User: The target is a resolvase-like protein from Kribbella: MFDHPLAYAYLCAYLLPCASEVNRTKERLNAFAAASGLELAATFVEDDARRPLAFERFFRAVVRDQVEVVLLPSLLHVMVLGSPGRIREYFEAATEARIVIIDQDVTNLVGEAIS

The starting binder is a nanobody: QVQLQESGGGLVMTGGSLRLSCAVSGRTSIVATMAWFRQAPGKEREFVSGMNHLSDSTYSADSVKDRFTISRDKTKNTVYLQMNSLKPEDTAVYYCAAAVPPPFSDIPSPSEYNYWGQGTQVTVSS

The predicted pose of the binder on its target:
Amino acid sequence: MFDHPLAYAYLCAYLLPCASEVNRTKERLNAFAAASGLELAATFVEDDARRPLAFERFFRAVVRDQVEVVLLPSLLHVMVLGSPGRIREYFEAATEARIVIIDQDVTNLVGEAIS
Amino acid sequence: QVQLQESGGGLVMTGGSLRLSCAVSGRTSIVATMAWFRQAPGKEREFVSGMNHLSDSTYSADSVKDRFTISRDKTKNTVYLQMNSLKPEDTAVYYCAAAVPPPFSDIPSPSEYNYWGQGTQVTVSS
């Protein structure tokens, strides 16, 4: 049926400085999926921090389609929903999907200031 | 596979106070939000107060926000509803509920909640 495991991705456009950076982020997500042997079938883009409807649709789609892997640029993209670690634990437990971070250097705001 | 159990209901005089408890067991890690609903005889189940433990935010219906306070004991997986200045119109069966995923609306409907307790009766007499 599938040659590659199915994956979905999520990102927050408002965390990125411009539309071209959003597009580059989508390209990085696609490239990571291809390099990892994943079929990235959907990318959910959040553009309203006060009403994260795209996250709700993403969550429901992951559960509905039994997606095993989800891709994020970094955990910063779920920070509006609460603490990134608490959200990761919740998401993985509730959906049974594994979160994979494609940019490990920005999973922590302190990490941007590499000493 | 979450179980919710309410306690603390009873009979109280107008102006009195009660504290309701909701114990959460089972797969507690998937529970991000908890809420209290109530249903008076002949009425639809209505939202009372809720919290989201991912963000530590709380919401209350306008009719109770000055009198009822929701809180959580993180170590006991228990959510409380402190009800003060009770009125006869607060008489209802009170239900504890949990939602997966967390509801997004400011005043969530009962349909947004997946898990429910059996309810506890609160009766406020004149």

Which site is in question?

Reply: A mostly helical target surface, where Phe55, Phe59, Leu81, Ile87 and Tyr90 lie alongside charged Arg50, Arg51, Glu56 and Arg60. Numbering is sequential along each chain and follows no antibody scheme. All structures and outcomes here are computed, not measured.

User: Will Glu112Leu let the binder engage the target more strongly?

Reply: Yes, more strongly, by prediction. The starting nanobody has no reliable placement, whereas the mutant docks with Leu112, in CDR3, grazing target Arg60. So light a contact hardly explains the gain. This mutant becomes the reference, on which further substitutions are made.

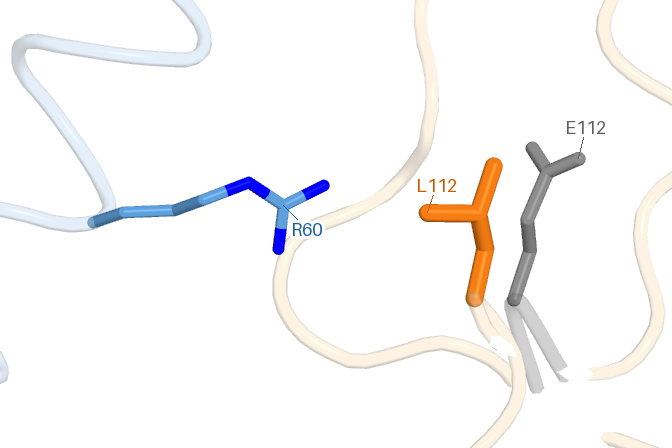
Glu112Leu beside target Arg60, with the old side chain gray, the new one orange and target residues blue. These views use one predicted model apiece and draw its polar contacts as dashes; the discussion ignores those that don't recur across predictions.

User: True or false: Ala32Asn would cost the binder some binding.

Reply: True, the predicted loss is large. Ala32 in CDR1 rests against target Tyr90, and with asparagine no convincing complex forms. A larger, polar group probably fits poorly against that ring. Alanine stays.

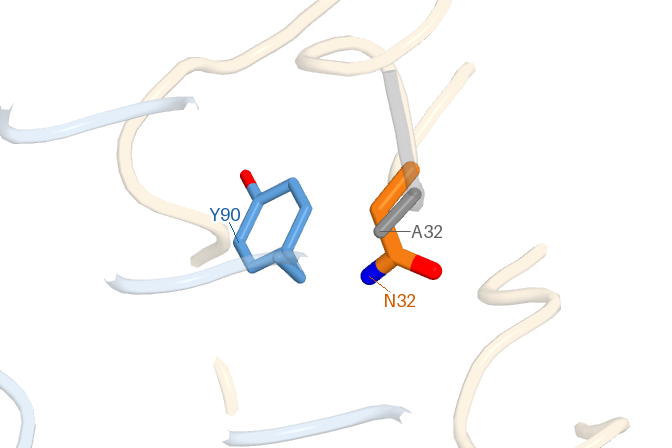
Ala32Asn with target Tyr90.

User: Is the binder improved by Ala99Val/Pro101Gly?

Reply: It appears not; predicted binding worsens. In the reference's CDR3, Ala99 brushes target Tyr90 and Pro101 lies against target Phe59 and Arg60. The mutant cannot be placed reliably and is dropped. Glycine may loosen the loop, or valine may crowd it.

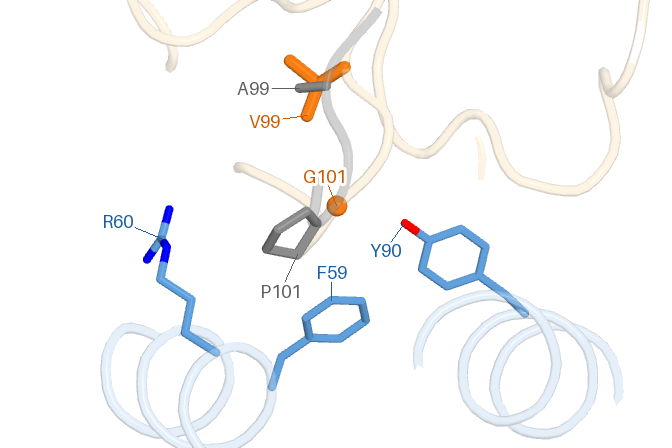
Ala99Val/Pro101Gly with target Phe59, Arg60 and Tyr90.

User: Is Arg27Lys/Leu54Trp a stronger binder?

Reply: No, it is predicted to be weaker, and the reference stands. Arg27 in CDR1 hydrogen-bonds to the backbone of target Ala93. Leu54 in CDR2 contacts target Arg86, Ile87 and Tyr90 and shares a backbone hydrogen bond with target Ser83. The mutant's docking is uncertain, perhaps through lysine's shorter reach or tryptophan's bulk.

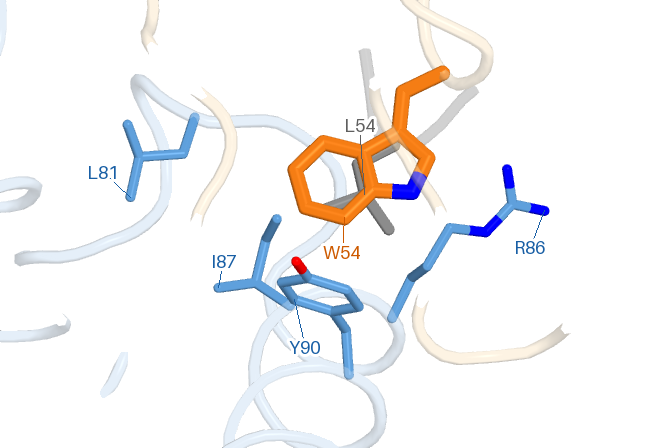
Leu54Trp with target Leu81, Arg86, Ile87 and Tyr90.

User: Classify Asp56Glu as affinity-enhancing, affinity-reducing or neutral.

Reply: Neutral, as modelled. Either acid at this CDR2 position forms a salt bridge with target Arg86. Binder Asp106 gains a salt bridge to target Arg51, while binder Leu54 loses its backbone bond to target Ser83. The reference keeps aspartate.

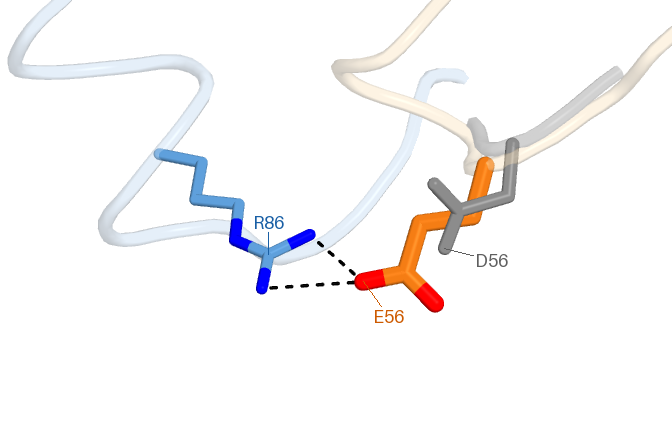
Asp56Glu with target Arg86.

User: Will Pro101Gly/Phe104His make the binder hold the target more strongly?

Reply: No, a weaker hold is expected. Binder Phe104 in CDR3 nestles against target Pro52, Phe55 and Leu81, its backbone bonding to target Glu56. The mutant finds no dependable position and is set aside. Histidine may be too polar for that patch, though glycine also removes the proline ring that meets target Phe59.

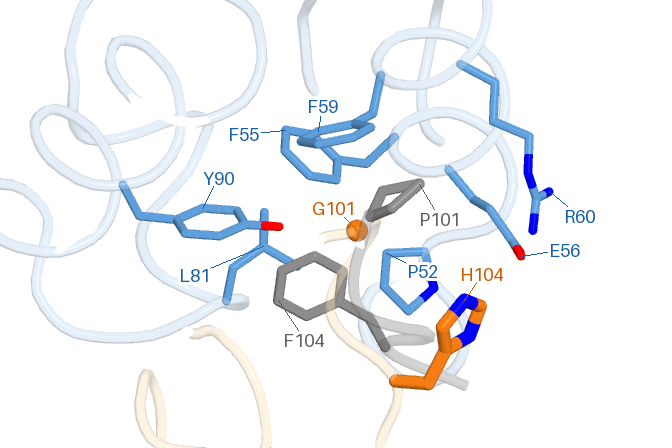
Pro101Gly/Phe104His with target Pro52, Phe55, Glu56, Phe59, Arg60, Leu81 and Tyr90.

User: True or false: Ser29Asn/Phe104Trp would weaken binding.

Reply: False; it gains predicted binding and becomes the reference. Trp104 keeps the phenylalanine's contacts and adds a hydrogen bond to the backbone of target Leu81. Asn29 in CDR1 skims target Tyr90 and Ala93 as serine does, and binder Leu54 loses its bond to target Ser83. The larger ring with its NH donor is a plausible cause, but neither substitution is tested alone.

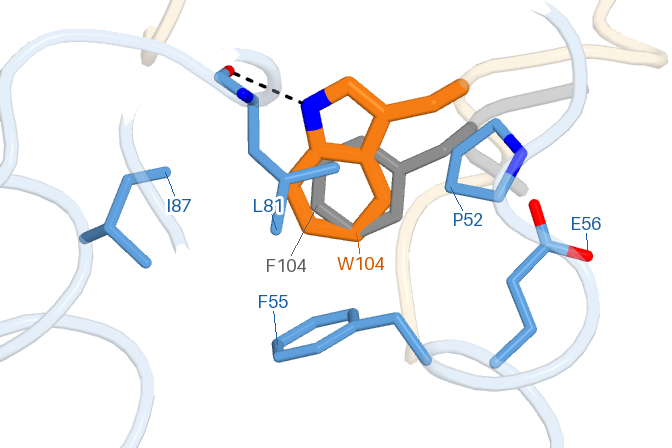
Phe104Trp with target Pro52, Phe55, Glu56, Leu81 and Ile87.

User: Does Asn29Leu improve the binder?

Reply: It appears not; computed binding falls sharply. Asn29 only grazes target Tyr90 and Ala93, yet leucine leaves the binder without a credible placement. Those contacts don't explain the drop; CDR1 may need a small polar residue here. Asparagine stays.

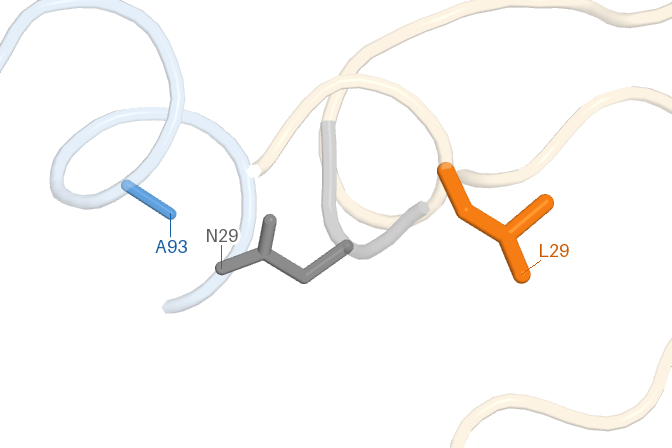
Asn29Leu with target Ala93.

User: Is the Pro101Thr/Pro103Leu mutant a stronger binder?

Reply: Yes, stronger in the prediction, and both substitutions carry forward. Thr101 still meets target Phe59 and Arg60, and Leu103, like proline, just reaches target Glu56. Around them, binder Ile30 settles against target Ala93, binder Val100 replaces Ile30 as a backbone hydrogen-bond partner of target Tyr90, and binder Pro102 trades target Tyr90 for Phe55. Binder Leu54 leaves target Arg86. Removing the prolines may let CDR3 seat better.

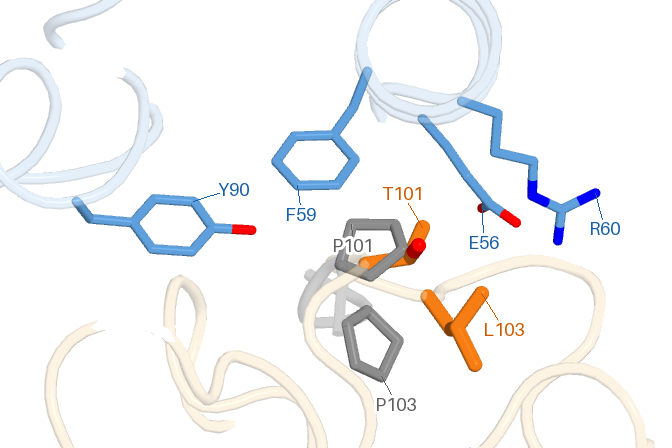
Pro101Thr/Pro103Leu with target Glu56, Phe59, Arg60 and Tyr90.

User: Is Pro102Glu affinity-enhancing, affinity-reducing or neutral?

Reply: Strongly affinity-reducing, by prediction. Pro102 in CDR3 sits against target Phe55 and Phe59, and with glutamate no trustworthy complex emerges. Burying a charge against those rings is probably costly. Proline remains.

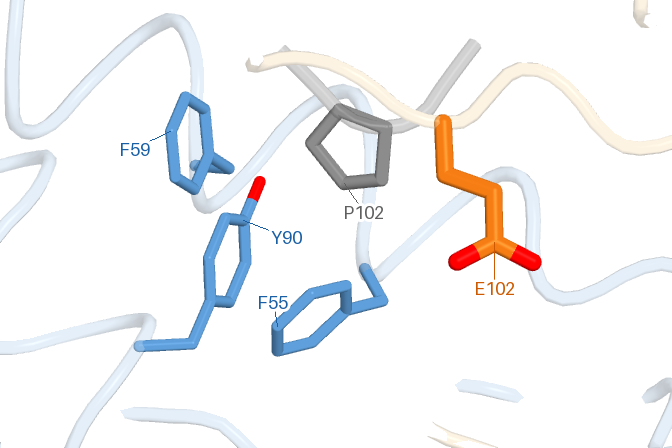
Pro102Glu with target Phe55, Phe59 and Tyr90.

User: Will Ser57Ile let the binder engage more strongly?

Reply: Yes, more strongly as modelled, making this the reference. Ser57 in CDR2 has no consistent target contact, while isoleucine lightly touches target Arg50. It may meet the arginine's hydrocarbon stem, though that is a thin explanation.

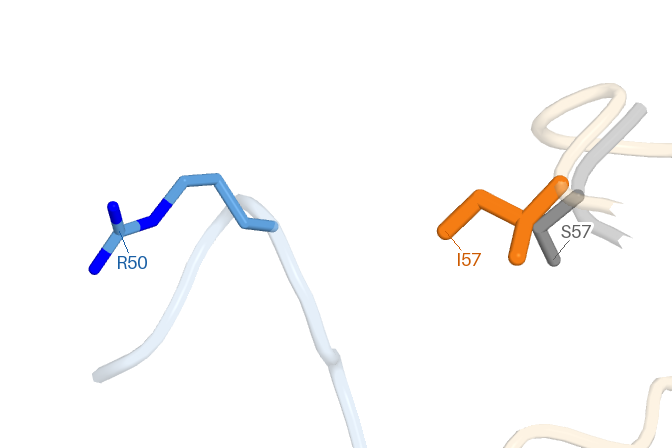
Ser57Ile with target Arg50.

User: True or false: Pro102Val would cost some binding.

Reply: True, much of the predicted binding is lost. Valine lies against target Tyr90 instead of Phe55 and Phe59. Binder Trp104 and Leu112 lose their packing with target Glu56 and Arg60, respectively. Binder Asn29 meets target Glu89, and the backbone of binder His53 bonds to target Arg86, but binder Lys74 brings a like charge near that arginine. Since even a nonpolar replacement fares badly, proline's shape probably matters. The reference keeps it.

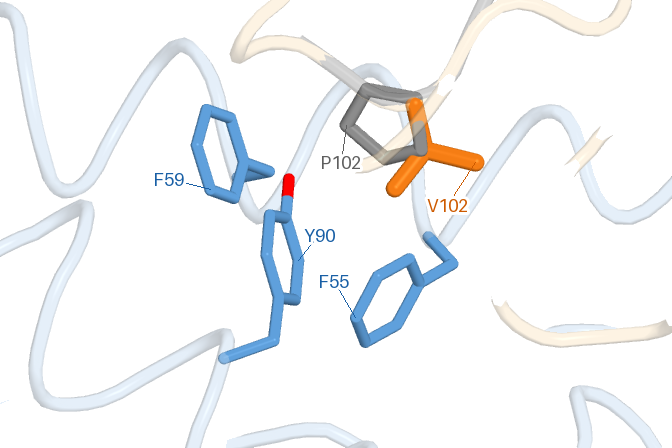
Pro102Val with target Phe55, Phe59 and Tyr90.

User: Is the binder improved by Ser105Thr?

Reply: It appears not; modelled binding is far worse. Ser105 in CDR3 hydrogen-bonds to target Glu56 through both backbone and side chain. Threonine merely brushes target Arg51, Leu53 and Glu56, and binder Leu112 comes away from target Arg60. The extra methyl may prevent a close approach, so serine stays.

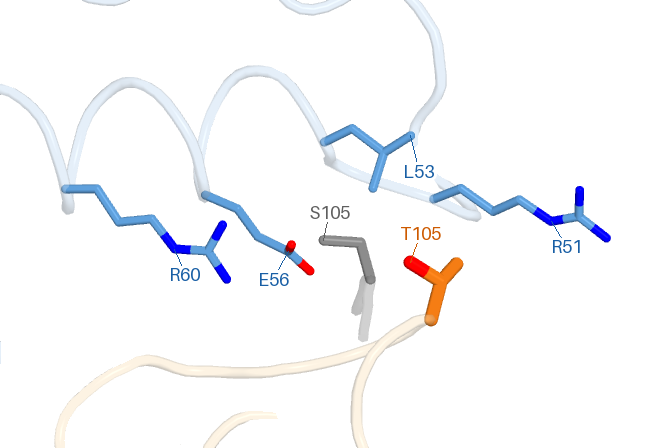
Ser105Thr with target Arg51, Leu53, Glu56 and Arg60.

User: Is Ile57Arg a stronger binder?

Reply: No, it is expected to be weaker. Where isoleucine grazes target Arg50, arginine bonds to that residue's backbone but puts two positive charges close together. Binder Ser105 also loses its bonds to target Glu56. Repulsion may shift the binder, and isoleucine is retained.

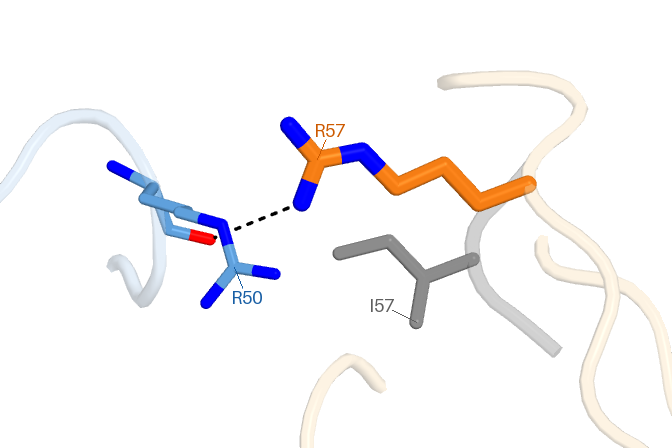
Ile57Arg with target Arg50.

User: How would you classify the effect of Asn29Ser/Leu112Tyr on affinity?

Reply: Affinity-reducing, as computed, so the reference holds. Ser29 still skims target Tyr90 but no longer Ala93, while Tyr112 lies against target Arg60 as leucine does. These small differences don't show which substitution is responsible.

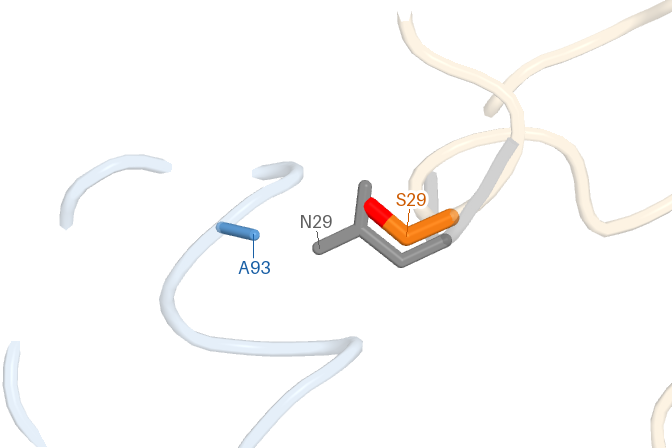
Asn29Ser with target Ala93.

User: Will Leu54Met/Ser105Tyr strengthen engagement?

Reply: No, it is predicted to be much weaker, and neither is kept. In the reference, Leu54 rests on target Ile87 and Tyr90, and Ser105 bonds to target Glu56. The mutant has no reliable docking. Tyrosine could be too bulky where even threonine fares poorly, but flexible methionine may contribute.

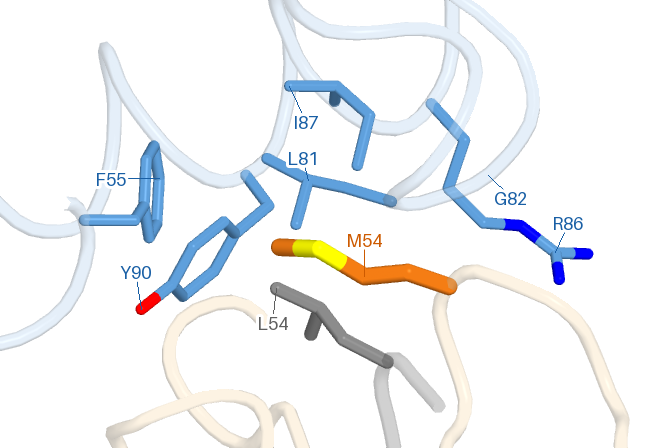
Leu54Met with target Phe55, Leu81, Gly82, Arg86, Ile87 and Tyr90.

User: True or false: Thr101Ser/Leu112Ile would sacrifice some binding.

Reply: True, a large loss is predicted, and the reference is unchanged. Binder residue 101 gives up target Phe59 for a faint touch on Tyr90, and residue 112 loses steady contact with target Arg60. Binder Ser105 also loses its side-chain bond to target Glu56. The missing methyl at 101 or the altered branching at 112 could be the cause.

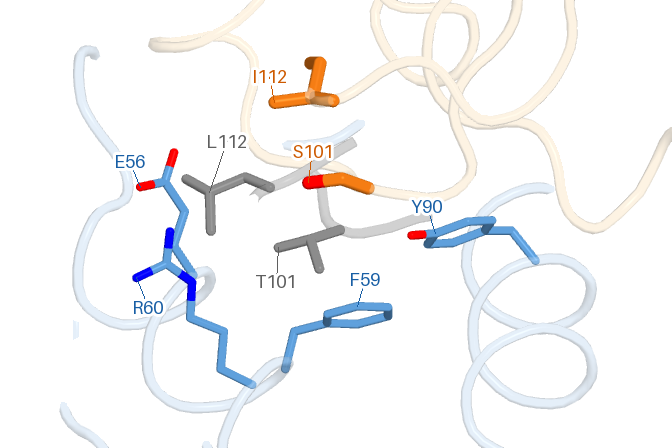
Thr101Ser/Leu112Ile with target Glu56, Phe59, Arg60 and Tyr90.

User: Which design comes out best overall?

Reply: The one carrying Ser29Asn/Ser57Ile/Pro101Thr/Pro103Leu/Phe104Trp/Glu112Leu: QVQLQESGGGLVMTGGSLRLSCAVSGRTNIVATMAWFRQAPGKEREFVSGMNHLSDITYSADSVKDRFTISRDKTKNTVYLQMNSLKPEDTAVYYCAAAVTPLWSDIPSPSLYNYWGQGTQVTVSS

Its predicted binding is far better than the starting nanobody's, with moderate confidence in the interface.

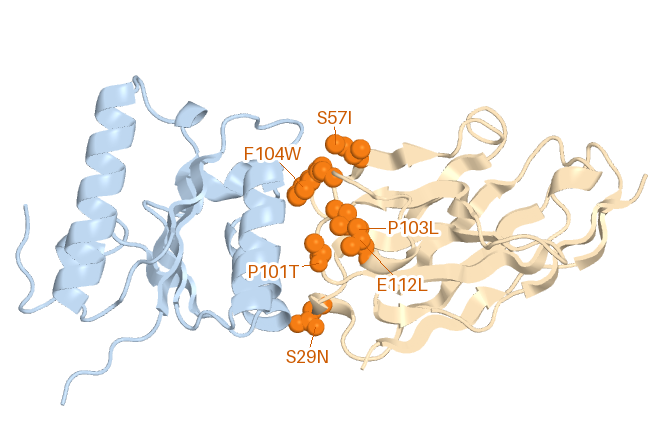
The final complex, with the target pale blue, the binder pale orange and side chains that differ from the start as orange spheres.

User: What does this target want from a binder?

Reply: The predictions favor a closely fitted CDR3: Thr101 against target Phe59, rigid Pro102 against target Phe55 and Phe59, and a large aromatic, Trp104, over target Pro52, Phe55 and Leu81. Small Ser105 and the Trp104 backbone hydrogen-bond to target Glu56, while nonpolar Leu112 lies along target Arg60.

Target Tyr90 is a second anchor, met by the binder's small Ala32, aliphatic Leu54 and Val100 backbone. Nearby, binder Ile30 covers target Ala93 and Ala94, and binder Arg27 bonds to the Ala93 backbone. At the binder's edges, the predictions favor polar Asn29 and uncharged Ile57.

They disfavor replacing Pro102, enlarging Ala32 or Ser105, putting leucine at 29, or bringing positive charge near target Arg50. Glycine or serine at 101, and replacements for Leu54 or Leu112, also look unfavorable, though that evidence comes only from paired substitutions.